Target, a YdaS family helix-turn-helix protein from Sutterella: MTATSTASTPQSERKVEELLGPDLALACVNGNASALARILGITPQAVWGWKKKGYVPAQSAKKIAEIFKVSREDLNPKVFG
Starting binder, a minibinder of 71 residues: PPPSFYPTEAVRLLGLVTDLLIEAVRRGENDAEEAIIMYRRAVRNASPSEKPGYRELLRRFLREVAEIRAQ

A model of the two together, with the target as the first chain:
């Protein structure tokens, strides 16, 4: 758009559709890891552990996809992608 | 009036998240725009049988946020 062949990445905002893995999961609850933990029946520490791994476990991905109507493939590309 | 006597488990669980998000708005954590995006996507992607439940959750969220902002 206003890029003048700069090396910088475009200044467009990231779309929610471009979020993947734990970042997508947390965006569904506006960063409230405790809300995810409560509805999944796990600890907040387990949710934060997803960020270290870079993916949402397959069983949690299925539940999050069902609740928030997001793609399982986006939550866990390795297993579902 | 309640639109459903037995919402799906997914709708019920999103209802719990909705309570938590409304409280976050009350505390001055202004995340309403991001939450609205999530609700709109959920309504859009929900099955026809689940759409009314998702619409009601979006409507409730918008109403509560408007009430908070009108204080």
């Amino acid at each position: 758009m206003t890029a003048t062949s700069t090396a910088s990445t475009p200044q467009s905002e990231r779309k929610v559709e471009e979020l993947l893995g734990p970042d997508l999961a947390l965006a569904c609850v506006n960063g409230n890891a405790s809300a995810l933990a409560r509805i999944l029946g796990i600890t907040p520490q387990a949710v934060w552990g997803w960020k270290k791994k870079g993916y949402v476990p397959a069983q949690s991905a299925k539940k999050i996809a069902e609740i928030f109507k997001v793609s399982r493939e986006d939550l866990n590309p390795k297993v579902f992608g | 009036p309640p639109p459903s006597f037995y919402p799906t488990e997914a709708v019920r669980l999103l209802g719990l998240v909705t309570d938590l998000l409304i409280e976050a708005v009350r505390r001055g954590e202004n995340d309403a725009e991001e939450a609205i995006i999530m609700y709109r996507r959920a309504v859009r992607n929900a099955s026809p049988s689940e759409k009314p439940g998702y619409r009601e959750l979006l409507r409730r969220f918008l109403r509560e946020v408007a009430e908070i902002r009108a204080q």

The binder sits on a site built mostly from target helices. Its nonpolar part includes V16, A27, C28, V29, A35, I39, I67 and F68. Around these lie polar and charged residues: S8, S12, E13, K15, E17, N30, N32, R38, E66 and K69. In the starting design, helix 1 of the binder lays A10, L13, L14, V17 and L20 along the nonpolar surface. The loop after it brings the backbone of D31 to the target's N30. Helix 2 adds M38, R41, A42 and N45, and helix 3 adds E50 and Y54, which meet the target around E66, I67 and K69. The structures are computed, and each outcome below is likewise a predicted change in binding, not a measured one. Each candidate is compared with the reference, the best design so far.

The first candidate carries one edit, R to W at position 41. This helix 2 residue rests against the target's V70 in the starting design. Under R to W, the predicted affinity of this binder hardly moves, and the starting design remains the reference. W41 lies against V16 and E17 and its side chain hydrogen-bonds to the backbone of K69, while A42 and N45 of the binder lose contacts with K69. The likely reading is that a large aromatic side chain finds new surface here, but only in exchange for old contacts.

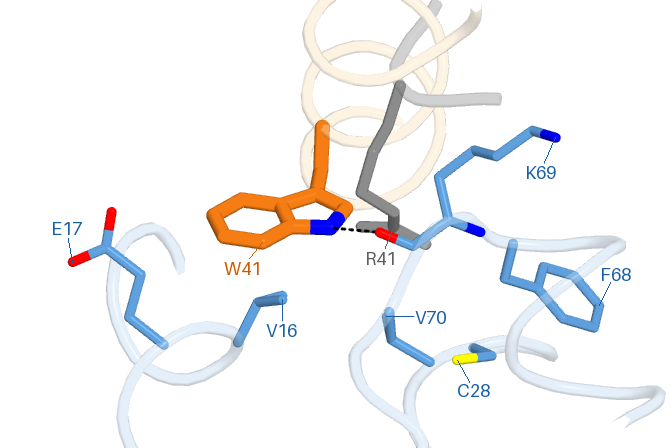
R to W at position 41 of the binder, with the old side chain in gray, the new one in orange, and target residues V16, E17, C28, F68, K69 and V70 in blue. In every panel, a dashed line is a polar contact in that particular model; the text follows the consensus of the predictions, so the two can differ.

The next candidate combines four edits: F to L at position 5, M to I at position 38, R to Q at position 55 and L to E at position 62. Of the four original residues, only M38, in helix 2, has steady target contacts, with C28 and F68. If these edits were made together, binding to the target would probably be improved, so all four are carried forward. I38 now packs against V16, A27 and C28. Binder E33 also gains a hydrogen bond to S12, and L21 reaches N32. The nonpolar isoleucine plausibly suits its nonpolar surroundings, but the edits came as a set and none can be given the credit.

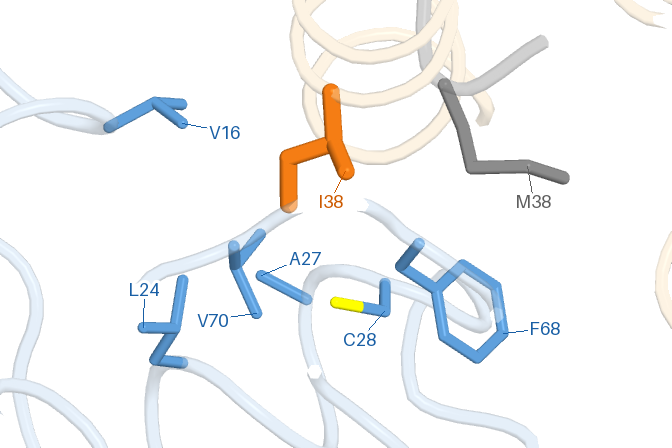
M to I at position 38 of the binder, shown with target residues V16, L24, A27, C28, F68 and V70.

E to D at position 33 is a single edit at the start of helix 2. In the reference, E33 lies against A7, S8 and S12 of the target and hydrogen-bonds to S12. The E to D mutation is predicted to compromise affinity for the target, and the reference stands. D33 has only a marginal contact with the target's N30, and R40 of the binder loses its hydrogen bond to S8. Aspartate keeps the charge but is shorter, which probably leaves it unable to reach S12.

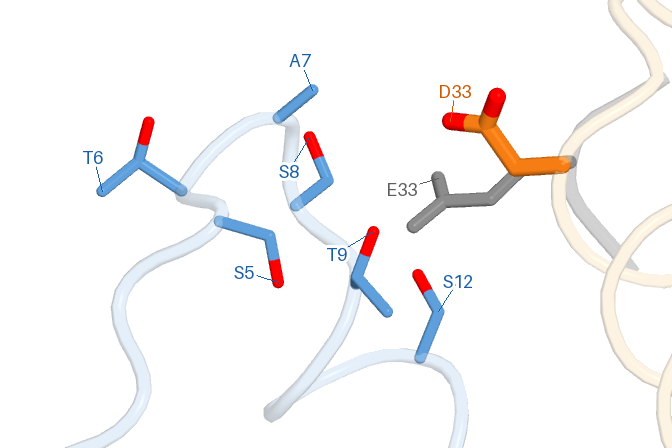
E to D at position 33 of the binder, shown with target residues S5, T6, A7, S8, T9 and S12.

Another group of four follows: D to E at position 31, A to G at position 32, I to T at position 38 and E to A at position 50. D31 offers a backbone hydrogen bond to the target's N30, and A32 lies close by. I38 packs on V16, A27 and C28, while E50 forms a salt bridge with K69 despite sitting near the like-charged E66. Consider the four together. Relative to the reference, the predicted affinity is lowered, and none is kept. E31, G32 and A50 have no steady target contact, and T38 touches C28 and F68 instead. Losing the salt bridge to K69 is one plausible cost, though the set does not show which edit matters most.

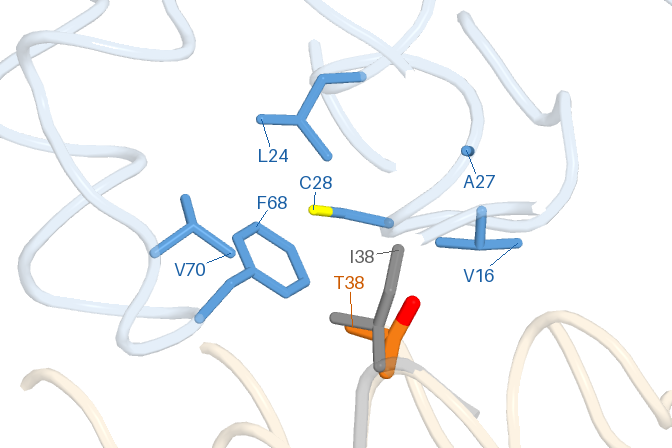
I to T at position 38 of the binder, shown with target residues V16, L24, A27, C28, F68 and V70.

A to S at position 35 changes a small helix 2 residue that packs on the target's N30. Introduce it and what you get, by prediction, is no real shift in binding; the reference is unchanged. S35 hydrogen-bonds to N30 through both its backbone and its side chain, while E50 moves out of range of E66. Serine is nearly as small as alanine, so it probably fits the same space, and the extra hydrogen bond brings no visible gain.

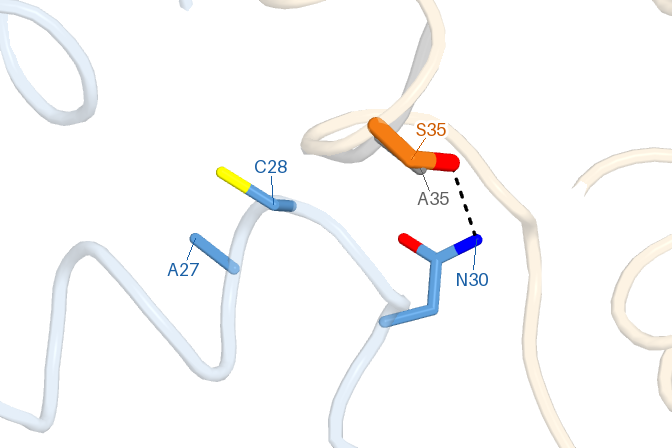
A to S at position 35 of the binder, shown with target residues A27, C28 and N30.

D to S at position 31 returns to the loop, where the backbone of D31 hydrogen-bonds to the target's N30. Under D to S, the affinity of this binder is predicted to move downward, and D31 stays. S31 keeps the backbone hydrogen bond, but the binder shifts on the target: E33 loses S12 and L21 loses N32. Since the direct contact survives, the cost may lie in losing aspartate's negative charge, which the contacts alone cannot confirm.

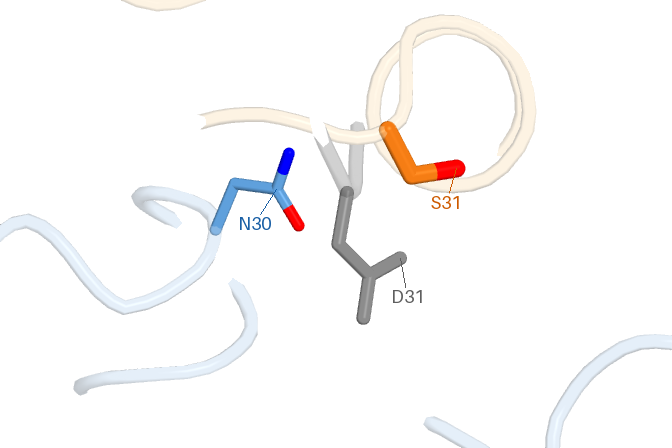
D to S at position 31 of the binder, shown with target residue N30.

The same loop position takes a different side chain in the next candidate, D to V at position 31. The starting point is again the backbone hydrogen bond to N30. If this edit were made, binding to the target would probably be badly compromised, so the reference holds. V31 packs on N30 without that hydrogen bond, and E33 loses its own bond to S12, although A10, V17 and A46 of the binder gain contacts. A nonpolar side chain is likely a poor partner for the polar asparagine.

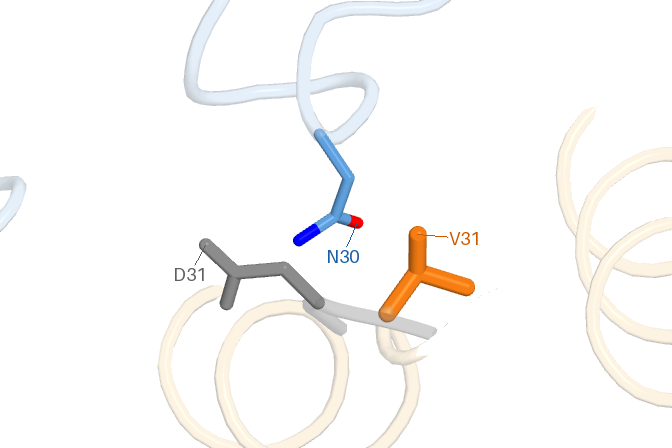
D to V at position 31 of the binder, shown with target residue N30.

Four edits come next: L to F at position 14, A to E at position 35, A to D at position 42 and E to L at position 50. L14 packs on I67 and F68, A35 on N30, and A42 on K69, while E50 holds its salt bridge with K69. The combined mutation is predicted to compromise affinity severely, and nothing is carried forward. The binder settles in a different position. F14 lies on V29 and A35, E35 pairs with the target's R38, D42 hydrogen-bonds to N32, and L50 packs on N30. New polar contacts evidently do not make up for the old arrangement in this model, but the blame cannot be divided among the edits.

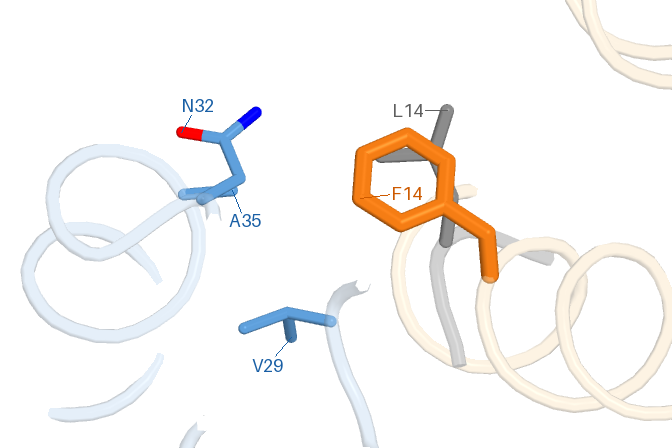
L to F at position 14 of the binder, with the old binder laid onto the new pose and target residues V29, N32 and A35 shown.

R to E at position 40 reverses a charge in helix 2, where R40 hydrogen-bonds to the target's S8. Consider this edit alone. Relative to the reference, the predicted affinity is lowered, and R40 is retained. E40 has no steady target contact, and E33 and L21 lose their contacts with S12 and N32. The likely reason is that a negative side chain of this size does not replace arginine's hold on S8.

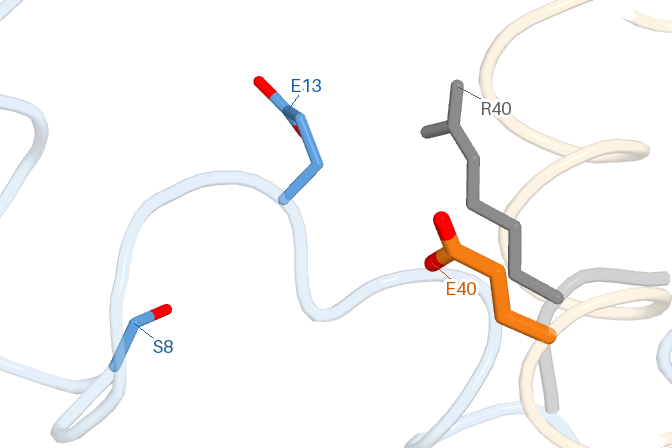
R to E at position 40 of the binder, shown with target residues S8 and E13.

The following candidate has L to N at position 20, D to Q at position 31, I to H at position 37 and R to Y at position 41. L20 packs on the target's A35, D31 makes its backbone hydrogen bond to N30, I37 packs on S8, S12, E13 and V16, and R41 lies at the margin of V16 and E17. Introduce all four and what you get is a predicted steep decline in binding; the reference is kept. Y41 gains firm contact with V16, E17 and V70, and N20 still touches A35, but H37 and Q31 keep only marginal contacts. Replacing nonpolar I37 with a more polar residue may explain part of the loss, though the edits are not separated.

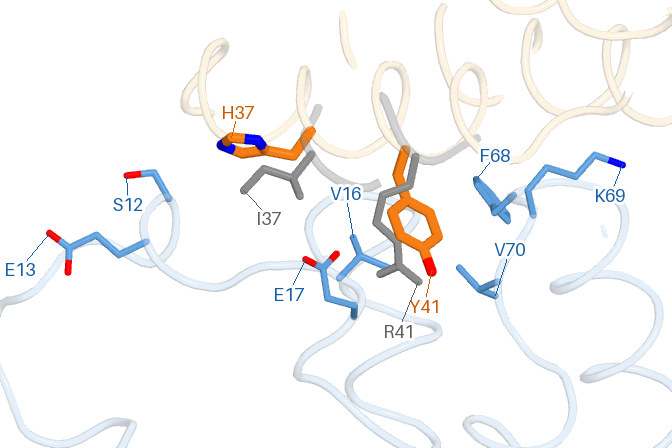
R to Y at position 41 and I to H at position 37 of the binder, shown with target residues S12, E13, V16, E17, F68, K69 and V70.

L to F at position 14, L to F at position 20, R to M at position 41 and A to D at position 46 are then made together. L14 packs on I67 and F68, and L20 on A35. R41 and A46 lie at the edges, near V16 and E17 and near K69. Under these edits, the affinity of this binder is predicted to move sharply downward, and the reference remains. The model gives no placement reliable enough to read contacts from. Two larger aromatic side chains may crowd helix 1, but that is only a possibility.

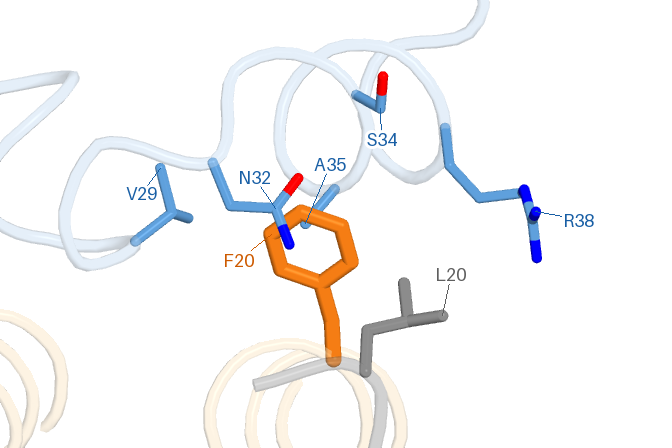
L to F at position 20 of the binder, with the variant laid onto the earlier design's pose and target residues V29, N32, S34, A35 and R38 shown.

A to V at position 35 revisits the small residue that packs on the target's N30. If this edit were made, predicted binding would probably be more or less untouched, and the reference keeps its alanine. V35 still packs on N30. The binder shifts, with R41 gaining V16 while L13 loses I39 and E33 loses its hydrogen bond to S12. Valine is only modestly larger than alanine, so the site can probably accommodate it.

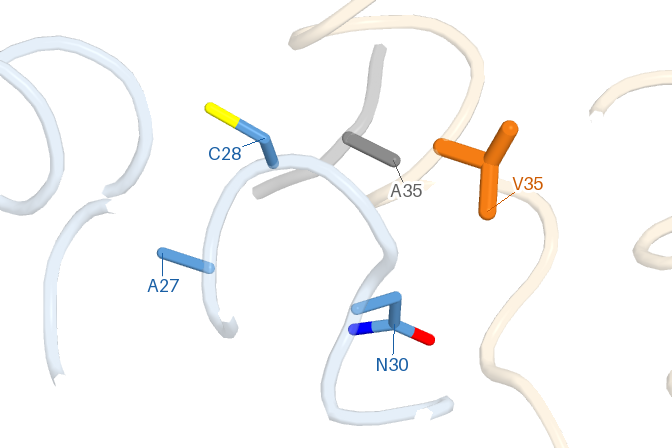
A to V at position 35 of the binder, shown with target residues A27, C28 and N30.

V to A at position 17 trims a helix 1 residue that packs on I39 and F68 of the target. The V to A mutation is predicted to boost affinity for the target, and it joins the reference. A17 still touches I39 and F68. L16 gains I39, the D31 side chain hydrogen-bonds to the target's N30, and the E33 backbone does the same, while A10, L13 and L21 each lose a contact. The smaller side chain may let the binder settle more favorably, although the contacts do not prove it.

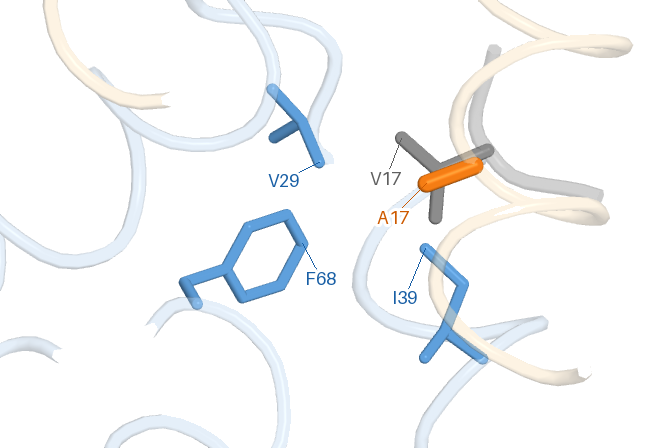
V to A at position 17 of the binder, shown with target residues V29, I39 and F68.

L to Y at position 14, L to V at position 16, N to Y at position 30 and E to K at position 33 are made on this updated reference. L14 packs on I67 and F68, and L16 on I39. The binder's N30 packs on and hydrogen-bonds to the target's N30, and E33 bonds to both S12 and N30. Consider the four together. Relative to the reference, the predicted affinity is far lower, and none is adopted. Y14 and V16 keep their contacts and Y30 still packs on N30, but K33 has no steady contact, and neighboring E34 loses its salt bridge with K15. Reversing the charge at position 33 is a plausible contributor, but not an isolated one.

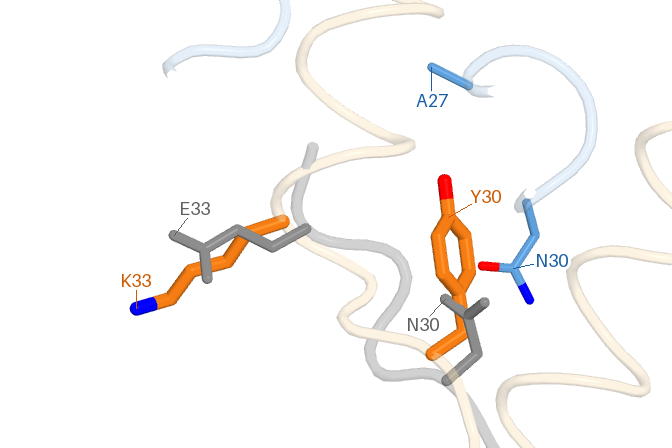
N to Y at position 30 and E to K at position 33 of the binder, with the old binder laid onto the new pose and target residues A27 and N30 shown.

L to V at position 5, D to R at position 31, E to V at position 34 and A to I at position 42 form another set. L5 packs on E66, D31 hydrogen-bonds to N30, and A42 packs on K69. E34 forms a salt bridge with K15 and also packs on V16 and A27. Introduce the set and what you get is a predicted large decline in binding, so the reference is unchanged. No dependable placement emerges, so no new contacts can be described. Valine cannot form the salt bridge to K15, which may be part of the cost.

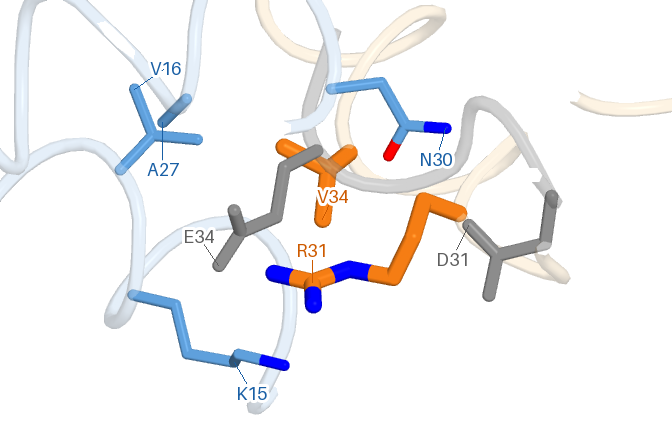
E to V at position 34 and D to R at position 31 of the binder, shown with target residues K15, V16, A27 and N30.

A to Y at position 46 enlarges a loop residue that has only a marginal contact with the target's K69. Under A to Y, the affinity of this binder is predicted to move strongly downward, and A46 stays. Y46 packs on K69 and A10 gains I67, while A35 loses its packing on N30. These contacts do not account for so large a drop; a bulky ring may simply fit this loop poorly.

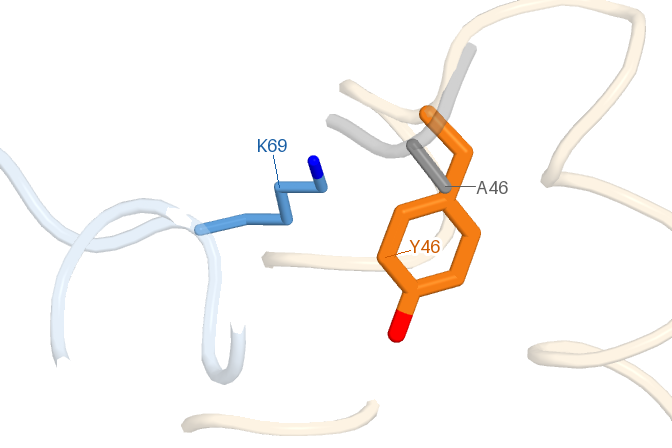
A to Y at position 46 of the binder, shown with target residue K69.

The best design overall is therefore the starting binder with F5L, V17A, M38I, R55Q and L62E, and its predicted binding is far better than the starting design's.
Final binder: PPPSLYPTEAVRLLGLATDLLIEAVRRGENDAEEAIIIYRRAVRNASPSEKPGYQELLRRFEREVAEIRAQ

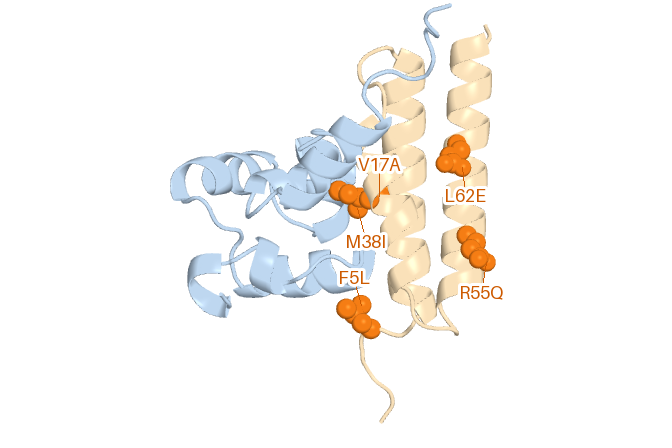
The whole final complex, with the target in pale blue, the binder in pale orange, and the side chains that differ from the starting design as orange spheres.

The predictions favor a binder whose helix 1 offers a nonpolar face to V29, A35, I39, I67 and F68. L13, L14, L16, L20 and L21 supply most of it, with a small alanine at position 17. Aromatic replacements at 14 and 20 appear only in sets that fare badly, so they are best treated with caution rather than ruled out. In helix 2, nonpolar residues at 37 and 38 suit the surface around V16, A27 and C28; polar replacements there also come only in losing sets.

The turn into helix 2 calls for polar and acidic side chains. Aspartate at 31 is favored near the target's N30, since serine and valine each do worse alone. Glutamate at 33 reaches S12 where aspartate falls short, and glutamate at 34 pairs with K15. Position 35 tolerates alanine, serine or valine, and arginine at 40 is preferred to glutamate. Toward helix 3, N45, E50 and Y54 meet K69 and I67; N45 and Y54 were never varied, so their importance is inferred from contacts alone. What to avoid, on these predictions, is a nonpolar residue at 31, a reversed charge at 40 and a bulky ring at 46. A new contact is not in itself a gain: W41 and Y46 both find one, and neither is predicted to improve binding.